# Nanobody variants against a CdiI immunity protein

The target was a CdiI immunity protein domain-containing protein from Gammaproteobacteria.

Target sequence: MAFYILIDKVLETESEALYRFYDTAHPDEVGELRLDKTSETIEMTKPSREVFFNRAATKIARHFREGSLPDSTCWAS

Starting nanobody, numbered sequentially along the chain: QLQLVESGGGLVQAGGSMRLSCAASRNTQNARVGWHRQAPGKQRELVAKILVDVTFYADSVKGRFTISRDNTKNTVYLQMNSLKVEDTAVYYCAAIDLSTKEEYWGQGTQVTVSS

Co-folded model of the target and the binder:
């Protein structure tokens, strides 16, 4: 069974990026996270389940390492 | 204030292995943790860093060093394999405190690689 977290950029500035994320099986539980590019932190800024956040955060951290933050991405098991 | 304690350093022969530990006073999963090193007479350099579970390595250690974490112990590790004399340095753990966004450093642990 494939599990999907959909992740969409809300905004990006020179110092931060804000993303919305949700598990496709729970589309009404939309969380938000903020990546701080300067301090290298990822915070959940709109509450959702920790497992959904950790999956989204991992995917965004991967893109951050690669130097390109996408408008949309997903985490899939 | 975030506190970091390094351990695991010592003397090892070239080609050997060693694991360093960085125990944090609180969870660091959502903020960057890095291992740095400073050899005598040289500038401190980044060796490896981790954010969530995503890792980065300096070119000089890729394939030989692995950074990992155990969030149940608030501990980040540096596994060092195929050690070379040029890996001799004081190794420091540094982490970002999520609440202050400031970087905190441990005291350092000496790693000495003999030929």
């Amino acid at each position: 069974m494939a599990f999907y977290i959909l992740i969409d950029k809300v905004l990006e500035t020179e110092s931060e990026a804000l993303y919305r994320f949700y598990d496709t099986a729970h589309p009404d539980e939309v969380g938000e996270l903020r990546l701080d590019k300067t301090s290298e932190t990822i915070e959940m800024t709109k509450p959702s389940r920790e497992v959904f956040f950790n999956r989204a955060a991992t995917k965004i951290a991967r893109h951050f390492r690669e130097g390109s933050l996408p408008d949309s991405t997903c985490w899939a098991s | 204030q975030l506190q970091l304690v390094e351990s695991g350093g010592g003397l090892v022969q070239a080609g050997g292995s060693m694991r360093l530990s960085c125990a944090a006073s609180r969870n660091t999963q959502n903020a960057r943790v890095g291992w740095h090193r400073q050899a005598p007479g040289k500038q401190r350099e980044l060796v490896a860093k981790i954010l969530v579970d995503v890792t980065f390595y300096a070119d000089s250690v890729k394939g030989r060093f692995t950074i990992s974490r155990d969030n149940t112990k608030n501990t980040v590790y540096l596994q060092m394999n195929s050690l070379k004399v040029e890996d001799t340095a004081v190794y420091y753990c540094a982490a970002i405190d999520l609440s202050t966004k400031e970087e905190y450093w441990g005291q350092g642990t000496q790693v000495t690689v003999s030929s």

All structures and binding outcomes here are predictions, with no affinity measurements behind them.

## Step 1: Q29L

The replacement Q29L changed a CDR1 glutamine that only grazed the target's N54. Predicted affinity was far lower than for the starting design, which remained the running best. The variant could not be placed reliably on the target, and the glutamine's slight contact did not explain so large a loss.

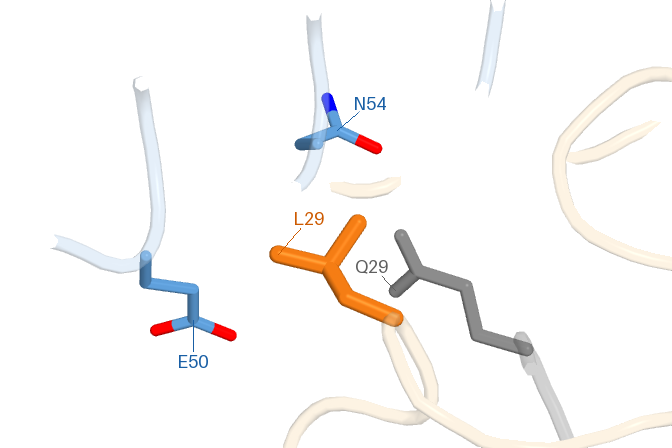
Q29L near E50 and N54, with the old side chain in gray, the new one in orange and target residues in blue. In every panel, a dashed line is a polar contact in that particular model; the description keeps to bonds found in a majority of the models.

## Step 2: N30I/T55Q

N30I/T55Q altered two loops. In CDR1, N30 had shared a backbone hydrogen bond with target I42 and rested against F53; in CDR2, the backbone of T55 had bonded to target R65. The pair underperformed badly in silico. Both hydrogen bonds survived, and I30 lay against target I42, E43 and F53, although binder K101 lost contact with target T41. These modest shifts left the drop unexplained, and neither replacement could be singled out.

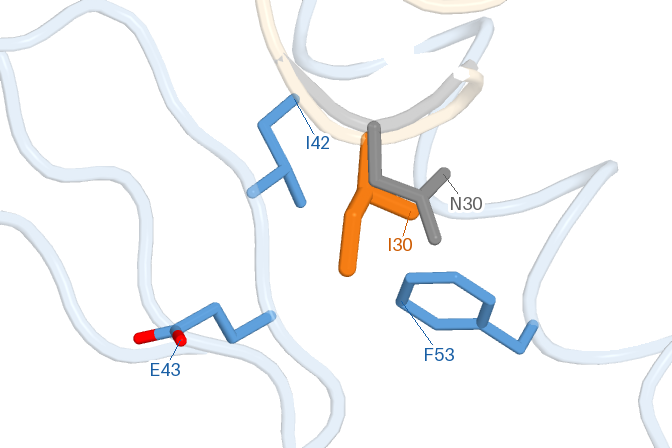
N30I beside target I42, E43 and F53.

## Step 3: V54D

V54D put an aspartate where a CDR2 valine had nestled against the target's helical residues A61, R62 and R65. The modelled interaction became much weaker, and no dependable binding geometry emerged. Despite the nearby arginines, this position probably needed a nonpolar group to cover the alanine and the arginines' hydrocarbon stems.

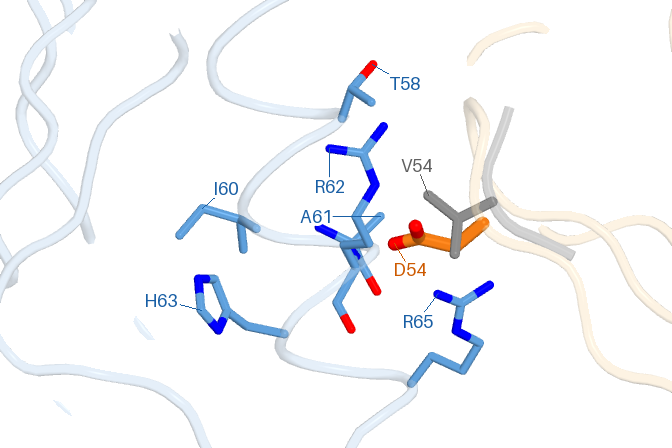
V54D overlaid on the earlier design's pose, near target A61, R62 and R65.

## Step 4: L51V

L51V shortened a CDR2 leucine that touched both I42, on a target strand, and A61, on a target helix. The variant was a far poorer predicted binder, with no well-defined position on the target. Valine is also hydrophobic, so the loss suggested that leucine's reach and shape mattered for spanning strand and helix.

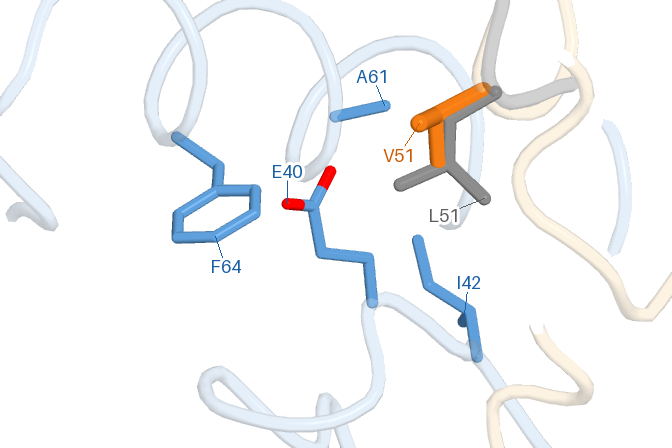
L51V superimposed on the earlier pose, with target E40, I42, A61 and F64.

## Step 5: K49H

K49H exchanged the CDR2 lysine that formed a salt bridge with target E40. It was predicted to be very harmful, and the arrangement of the complex became uncertain. Histidine is shorter and mostly uncharged at neutral pH, so it probably could not sustain the ion pair.

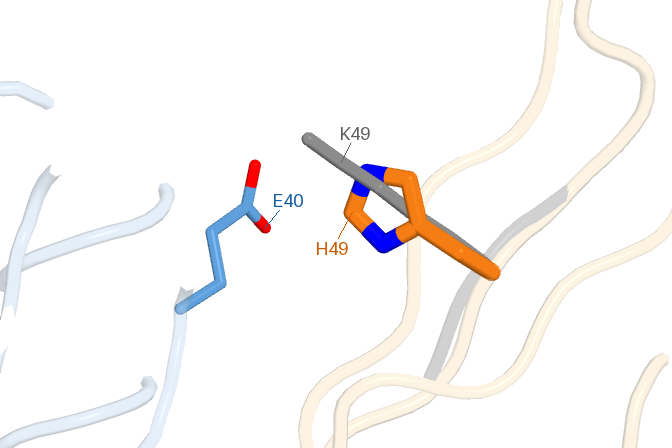
K49H laid onto the earlier pose, beside target E40.

## Step 6: N30R/I96T

N30R/I96T replaced the asparagine next to target I42 and F53, along with a CDR3 isoleucine lying against target S39 and T41. This combination underperformed the running best in silico. R30 kept the asparagine's contacts and added a salt bridge to target E50, while T96 touched T41 and hydrogen-bonded to the backbone of S39. The new polar contacts may not have repaid the cost of shedding water, though either replacement could have been responsible.

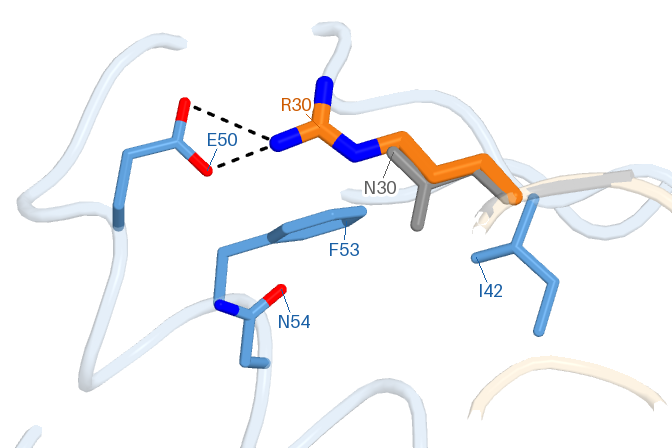
N30R among target I42, E50, F53 and N54.

## Step 7: F56D

F56D substituted aspartate for a CDR2 phenylalanine that had no consistent contact with the target. The variant outperformed the starting design in silico and became the running best. D56 settled against target R65. No salt bridge was evident, but a negative charge near that arginine plausibly helped, as might the removal of an unused hydrophobic ring.

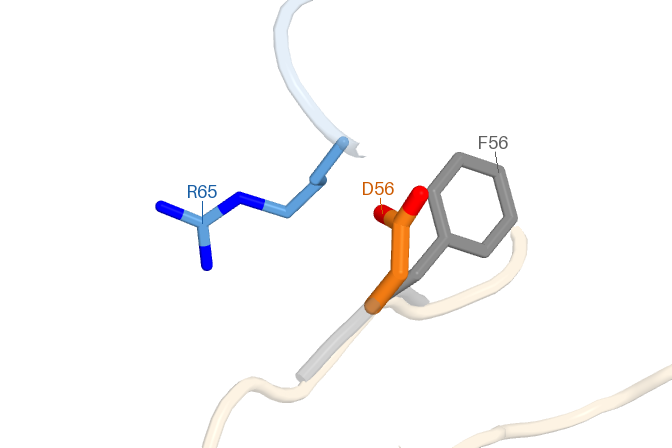
F56D next to target R65.

## Step 8: R32N/K49I

R32N/K49I exchanged the binder residues that formed salt bridges with target E40. R32, in CDR1, had also leaned against that glutamate and bonded to it backbone to backbone. Predicted affinity fell far below that of the running best, and no trustworthy complex was obtained. Loss of positive charge around E40 was the likely cause, although this step did not separate the two replacements.

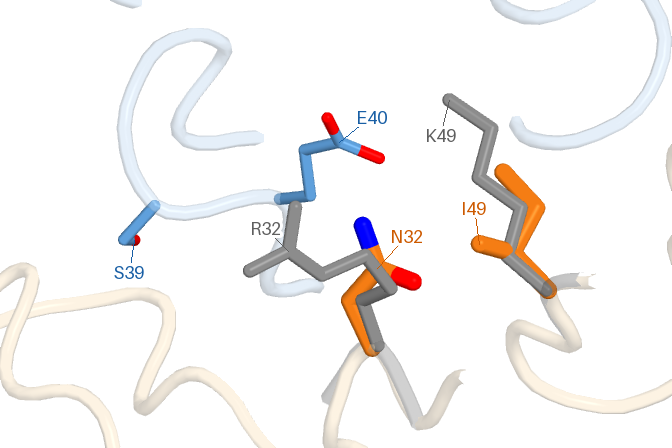
R32N/K49I overlaid on the earlier pose, with target S39 and E40.

## Step 9: A31L/V52L

A31L/V52L enlarged two binder side chains. A31 in CDR1 had just brushed target E40 and T41, and V52 in CDR2 had sat against target A57 and T58. The result was a much poorer predicted binder whose placement was unresolved. One or both leucines may have been too bulky for the space available.

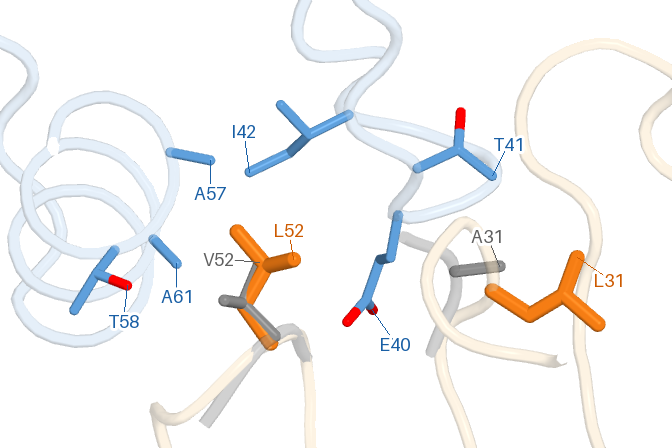
A31L/V52L on the earlier pose, near target E40, T41, A57 and T58.

## Step 10: N30P

N30P introduced proline at the CDR1 position that touched target F53 and paired its backbone with I42. The modelled interaction weakened sharply, leaving no reliable binding mode. Proline lacks an amide hydrogen and restricts the backbone, and either property could have disrupted pairing with the target strand.

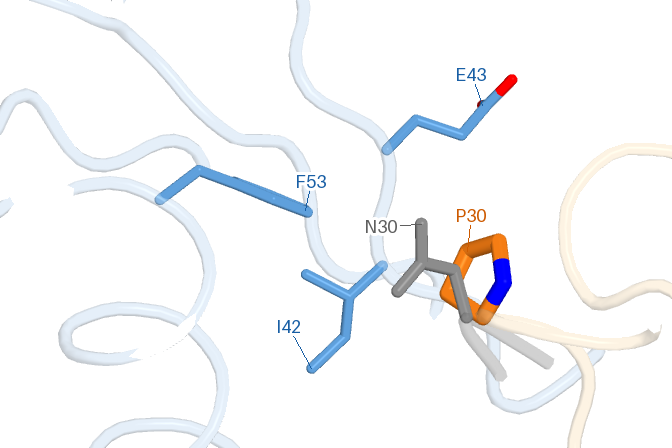
N30P superimposed on the earlier pose, with target I42, E43 and F53.

## Step 11: L98H

L98H changed a CDR3 leucine that rested on target T41 and E43. It was predicted to be harmless but offered no advantage, so it was not carried forward. H98 retained only the T41 contact. Elsewhere, binder A31 closed in on T41 and binder I96 parted from target S39. The leucine's contact with E43 therefore seemed dispensable.

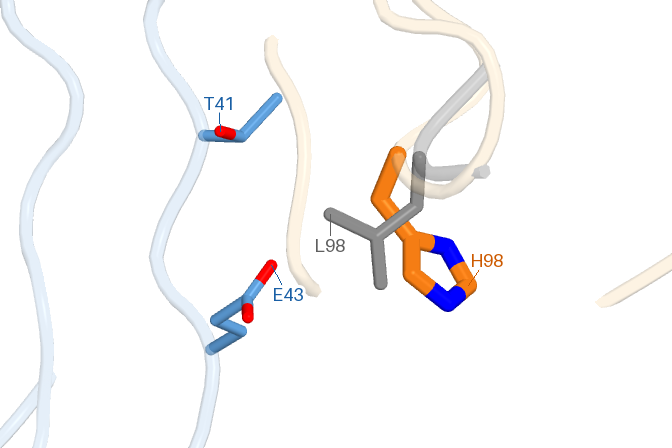
L98H beside target T41 and E43.

## Step 12: I96V/T100S

I96V/T100S trimmed two CDR3 residues. I96 had contacted target S39 and T41, whereas T100 had no lasting partner on the target. Predicted affinity was higher, and both replacements joined F56D in the running best. V96 kept the isoleucine's contacts and S100 still made none consistently, so the contacts did not explain the gain or show which replacement supplied it.

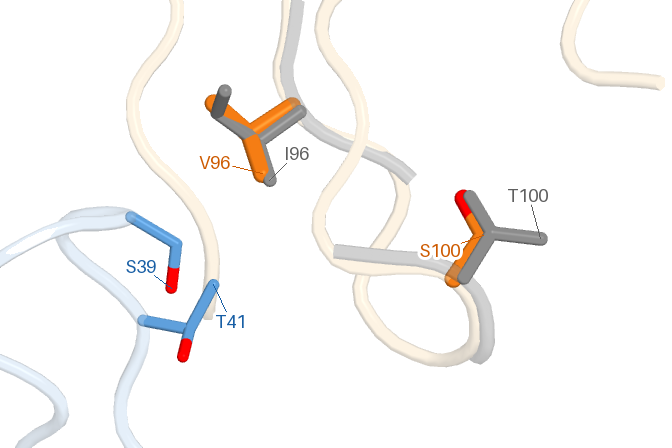
I96V/T100S with target S39 and T41.

## Step 13: L98Q

L98Q put a polar amide in place of the leucine lying on target T41 and E43. Predicted affinity was essentially unchanged, and the running best kept its leucine. Q98 only skimmed T41, binder A31 gained contact with that threonine, and binder K101 lost its salt bridge to E43. As with histidine, the result suggested that position 98 contributed little.

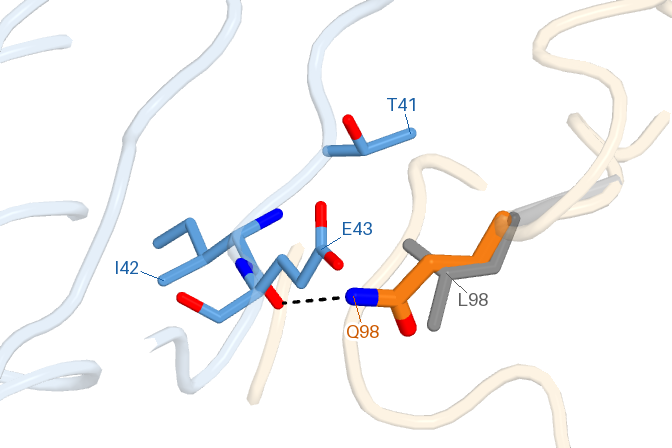
L98Q near target T41, I42 and E43.

## Step 14: N30W

N30W placed tryptophan where the CDR1 asparagine had met target I42 and F53. The variant was a poorer predicted binder than the running best. W30 preserved the backbone bond and spread across target F53, N54 and A57, but the CDR2 contacts shifted. Binder L51 lost target I42, and V52 moved from target A57 to A61, while binder D53 and D56 gained salt bridges to target R62 and R65, respectively. The large indole may have displaced hydrophobic packing that was worth more than the new ion pairs.

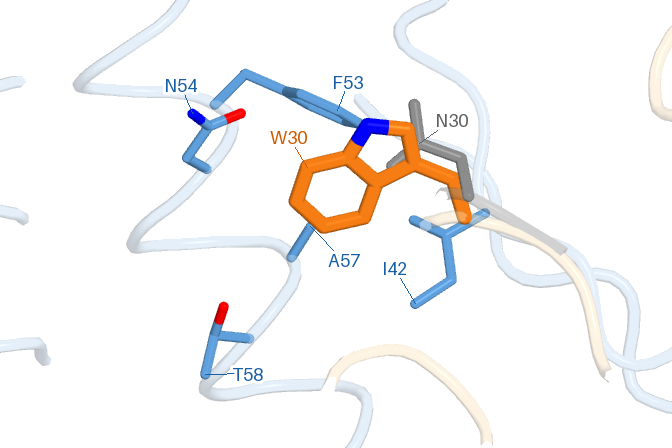
N30W among target I42, F53, N54, A57 and T58.

## Step 15: L51E/L98Y

L51E/L98Y replaced the CDR2 leucine between target I42 and A61 and the CDR3 leucine on target T41 and E43. In silico, the pair underperformed by a wide margin and had no settled position on the target. Burying a charge at 51 was the likelier cause, given that site's earlier sensitivity and the tolerance at 98, but neither replacement was tested alone.

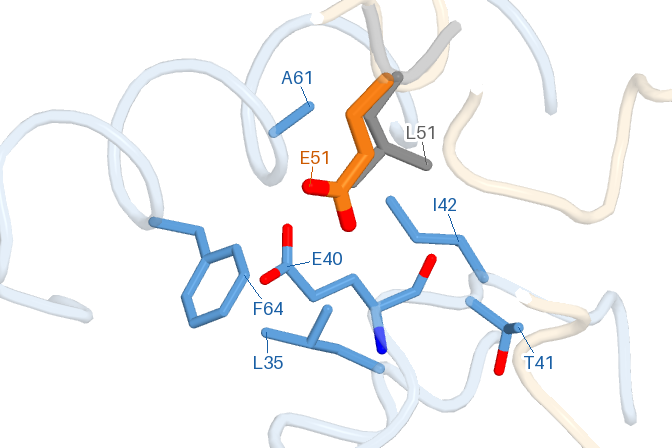
L51E laid onto the earlier pose, with target residues including I42, A61 and F64.

## Step 16: R32L

R32L substituted leucine for the arginine that engaged target E40 through backbone, packing and charge, this time leaving binder K49 in place. The replacement was predicted to be severely harmful, and no clear bound arrangement remained. The lysine alone apparently could not make up for the arginine's long, positively charged side chain.

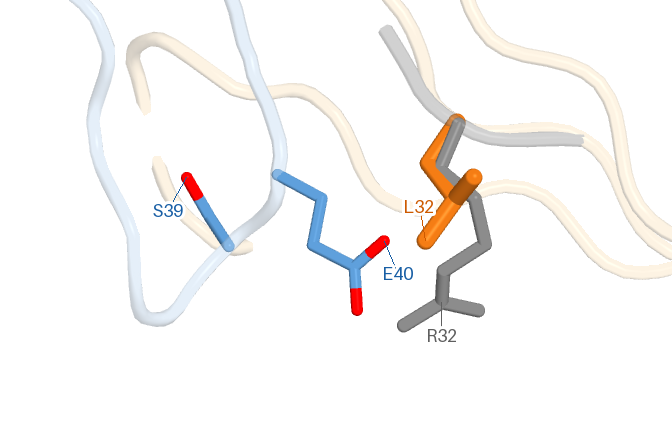
R32L overlaid on the earlier pose, beside target S39 and E40.

## Step 17: A31R

A31R put a long, charged side chain at the CDR1 alanine that lightly touched target E40 and T41. The modelled interaction got far weaker. R31 made only glancing contact with those residues and formed no salt bridge. Meanwhile, binder N30 lost target F53, and binder K101 lost target S39 and T41. The arginine probably crowded its neighbours, a reading also consistent with A31L/V52L.

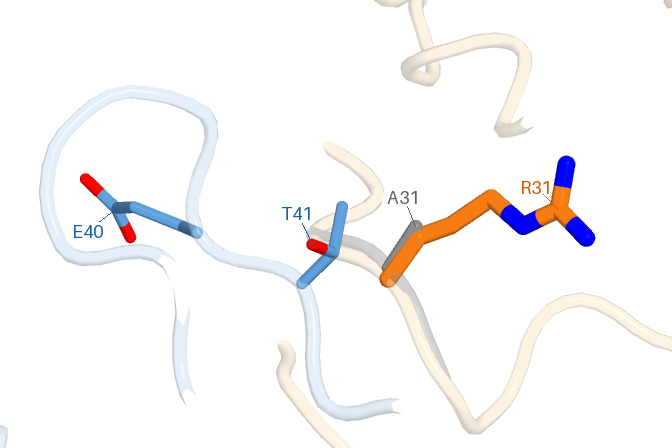
A31R next to target E40 and T41.

## Step 18: N30Y

N30Y brought tyrosine to the position where asparagine had bonded to the backbone of target I42 and touched F53. The variant outperformed the running best in silico and took its place. Y30 kept the backbone bond, lay across target F53, N54 and A57, and hydrogen-bonded to E50 and N54. Tryptophan had covered the same patch, so tyrosine's advantage probably came from its added hydrogen bonds and a smaller ring that left the CDR2 contacts intact.

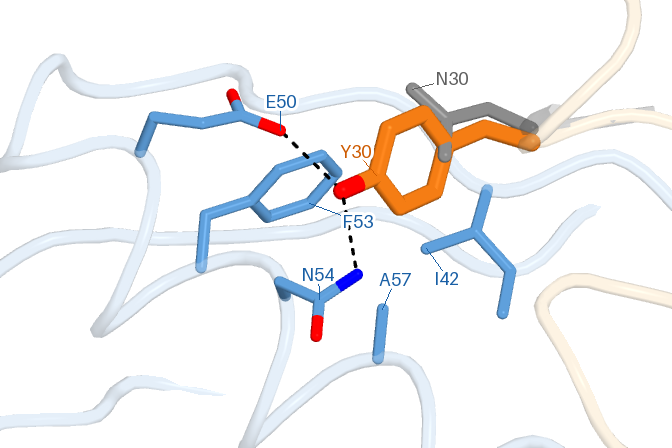
N30Y among target I42, E50, F53, N54 and A57.

## The resulting design

The best design overall carried N30Y/F56D/I96V/T100S. It was a far better predicted binder than the start, and its interface was modelled with confidence.

Final sequence: QLQLVESGGGLVQAGGSMRLSCAASRNTQYARVGWHRQAPGKQRELVAKILVDVTDYADSVKGRFTISRDNTKNTVYLQMNSLKVEDTAVYYCAAVDLSSKEEYWGQGTQVTVSS

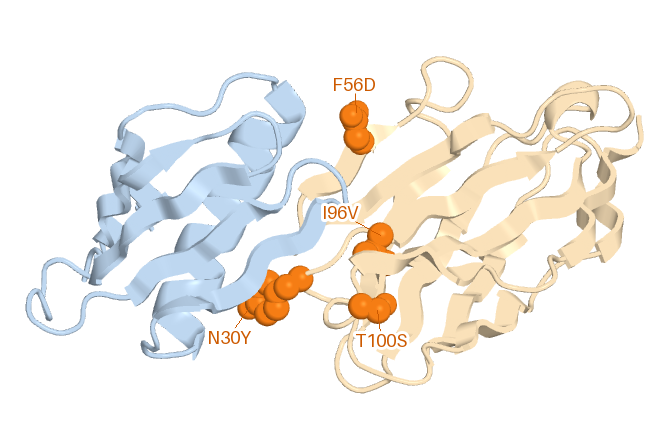
The whole final complex, with the target in pale blue, the binder in pale orange and side chains that differ from the start as orange spheres.

## What this target wants from a binder

The predictions favored a binder that engaged both the target strand from E40 to E43 and the neighbouring helical surface. Along the strand, binder positions 30 and 32 supplied backbone hydrogen bonds, while R32 and K49 presented long, positive side chains to E40. Against the helical surface, the preferred set was leucine at 51, valines at 52 and 54, tyrosine at 30, and aspartate at 56 beside target R65. Position 31 did best as alanine. In CDR3, V96 and S100 were favored as a pair, and position 98 tolerated histidine or glutamine.

The predictions argued against removing positive charge near target E40, shortening binder L51, making V54 acidic, adding bulk at 31, or placing proline or tryptophan at 30. Leucine at 29 was also disfavored, although the original glutamine made little contact. Variants that gained salt bridges still underperformed in silico, so new contacts appeared most useful when the existing hydrophobic fit was preserved.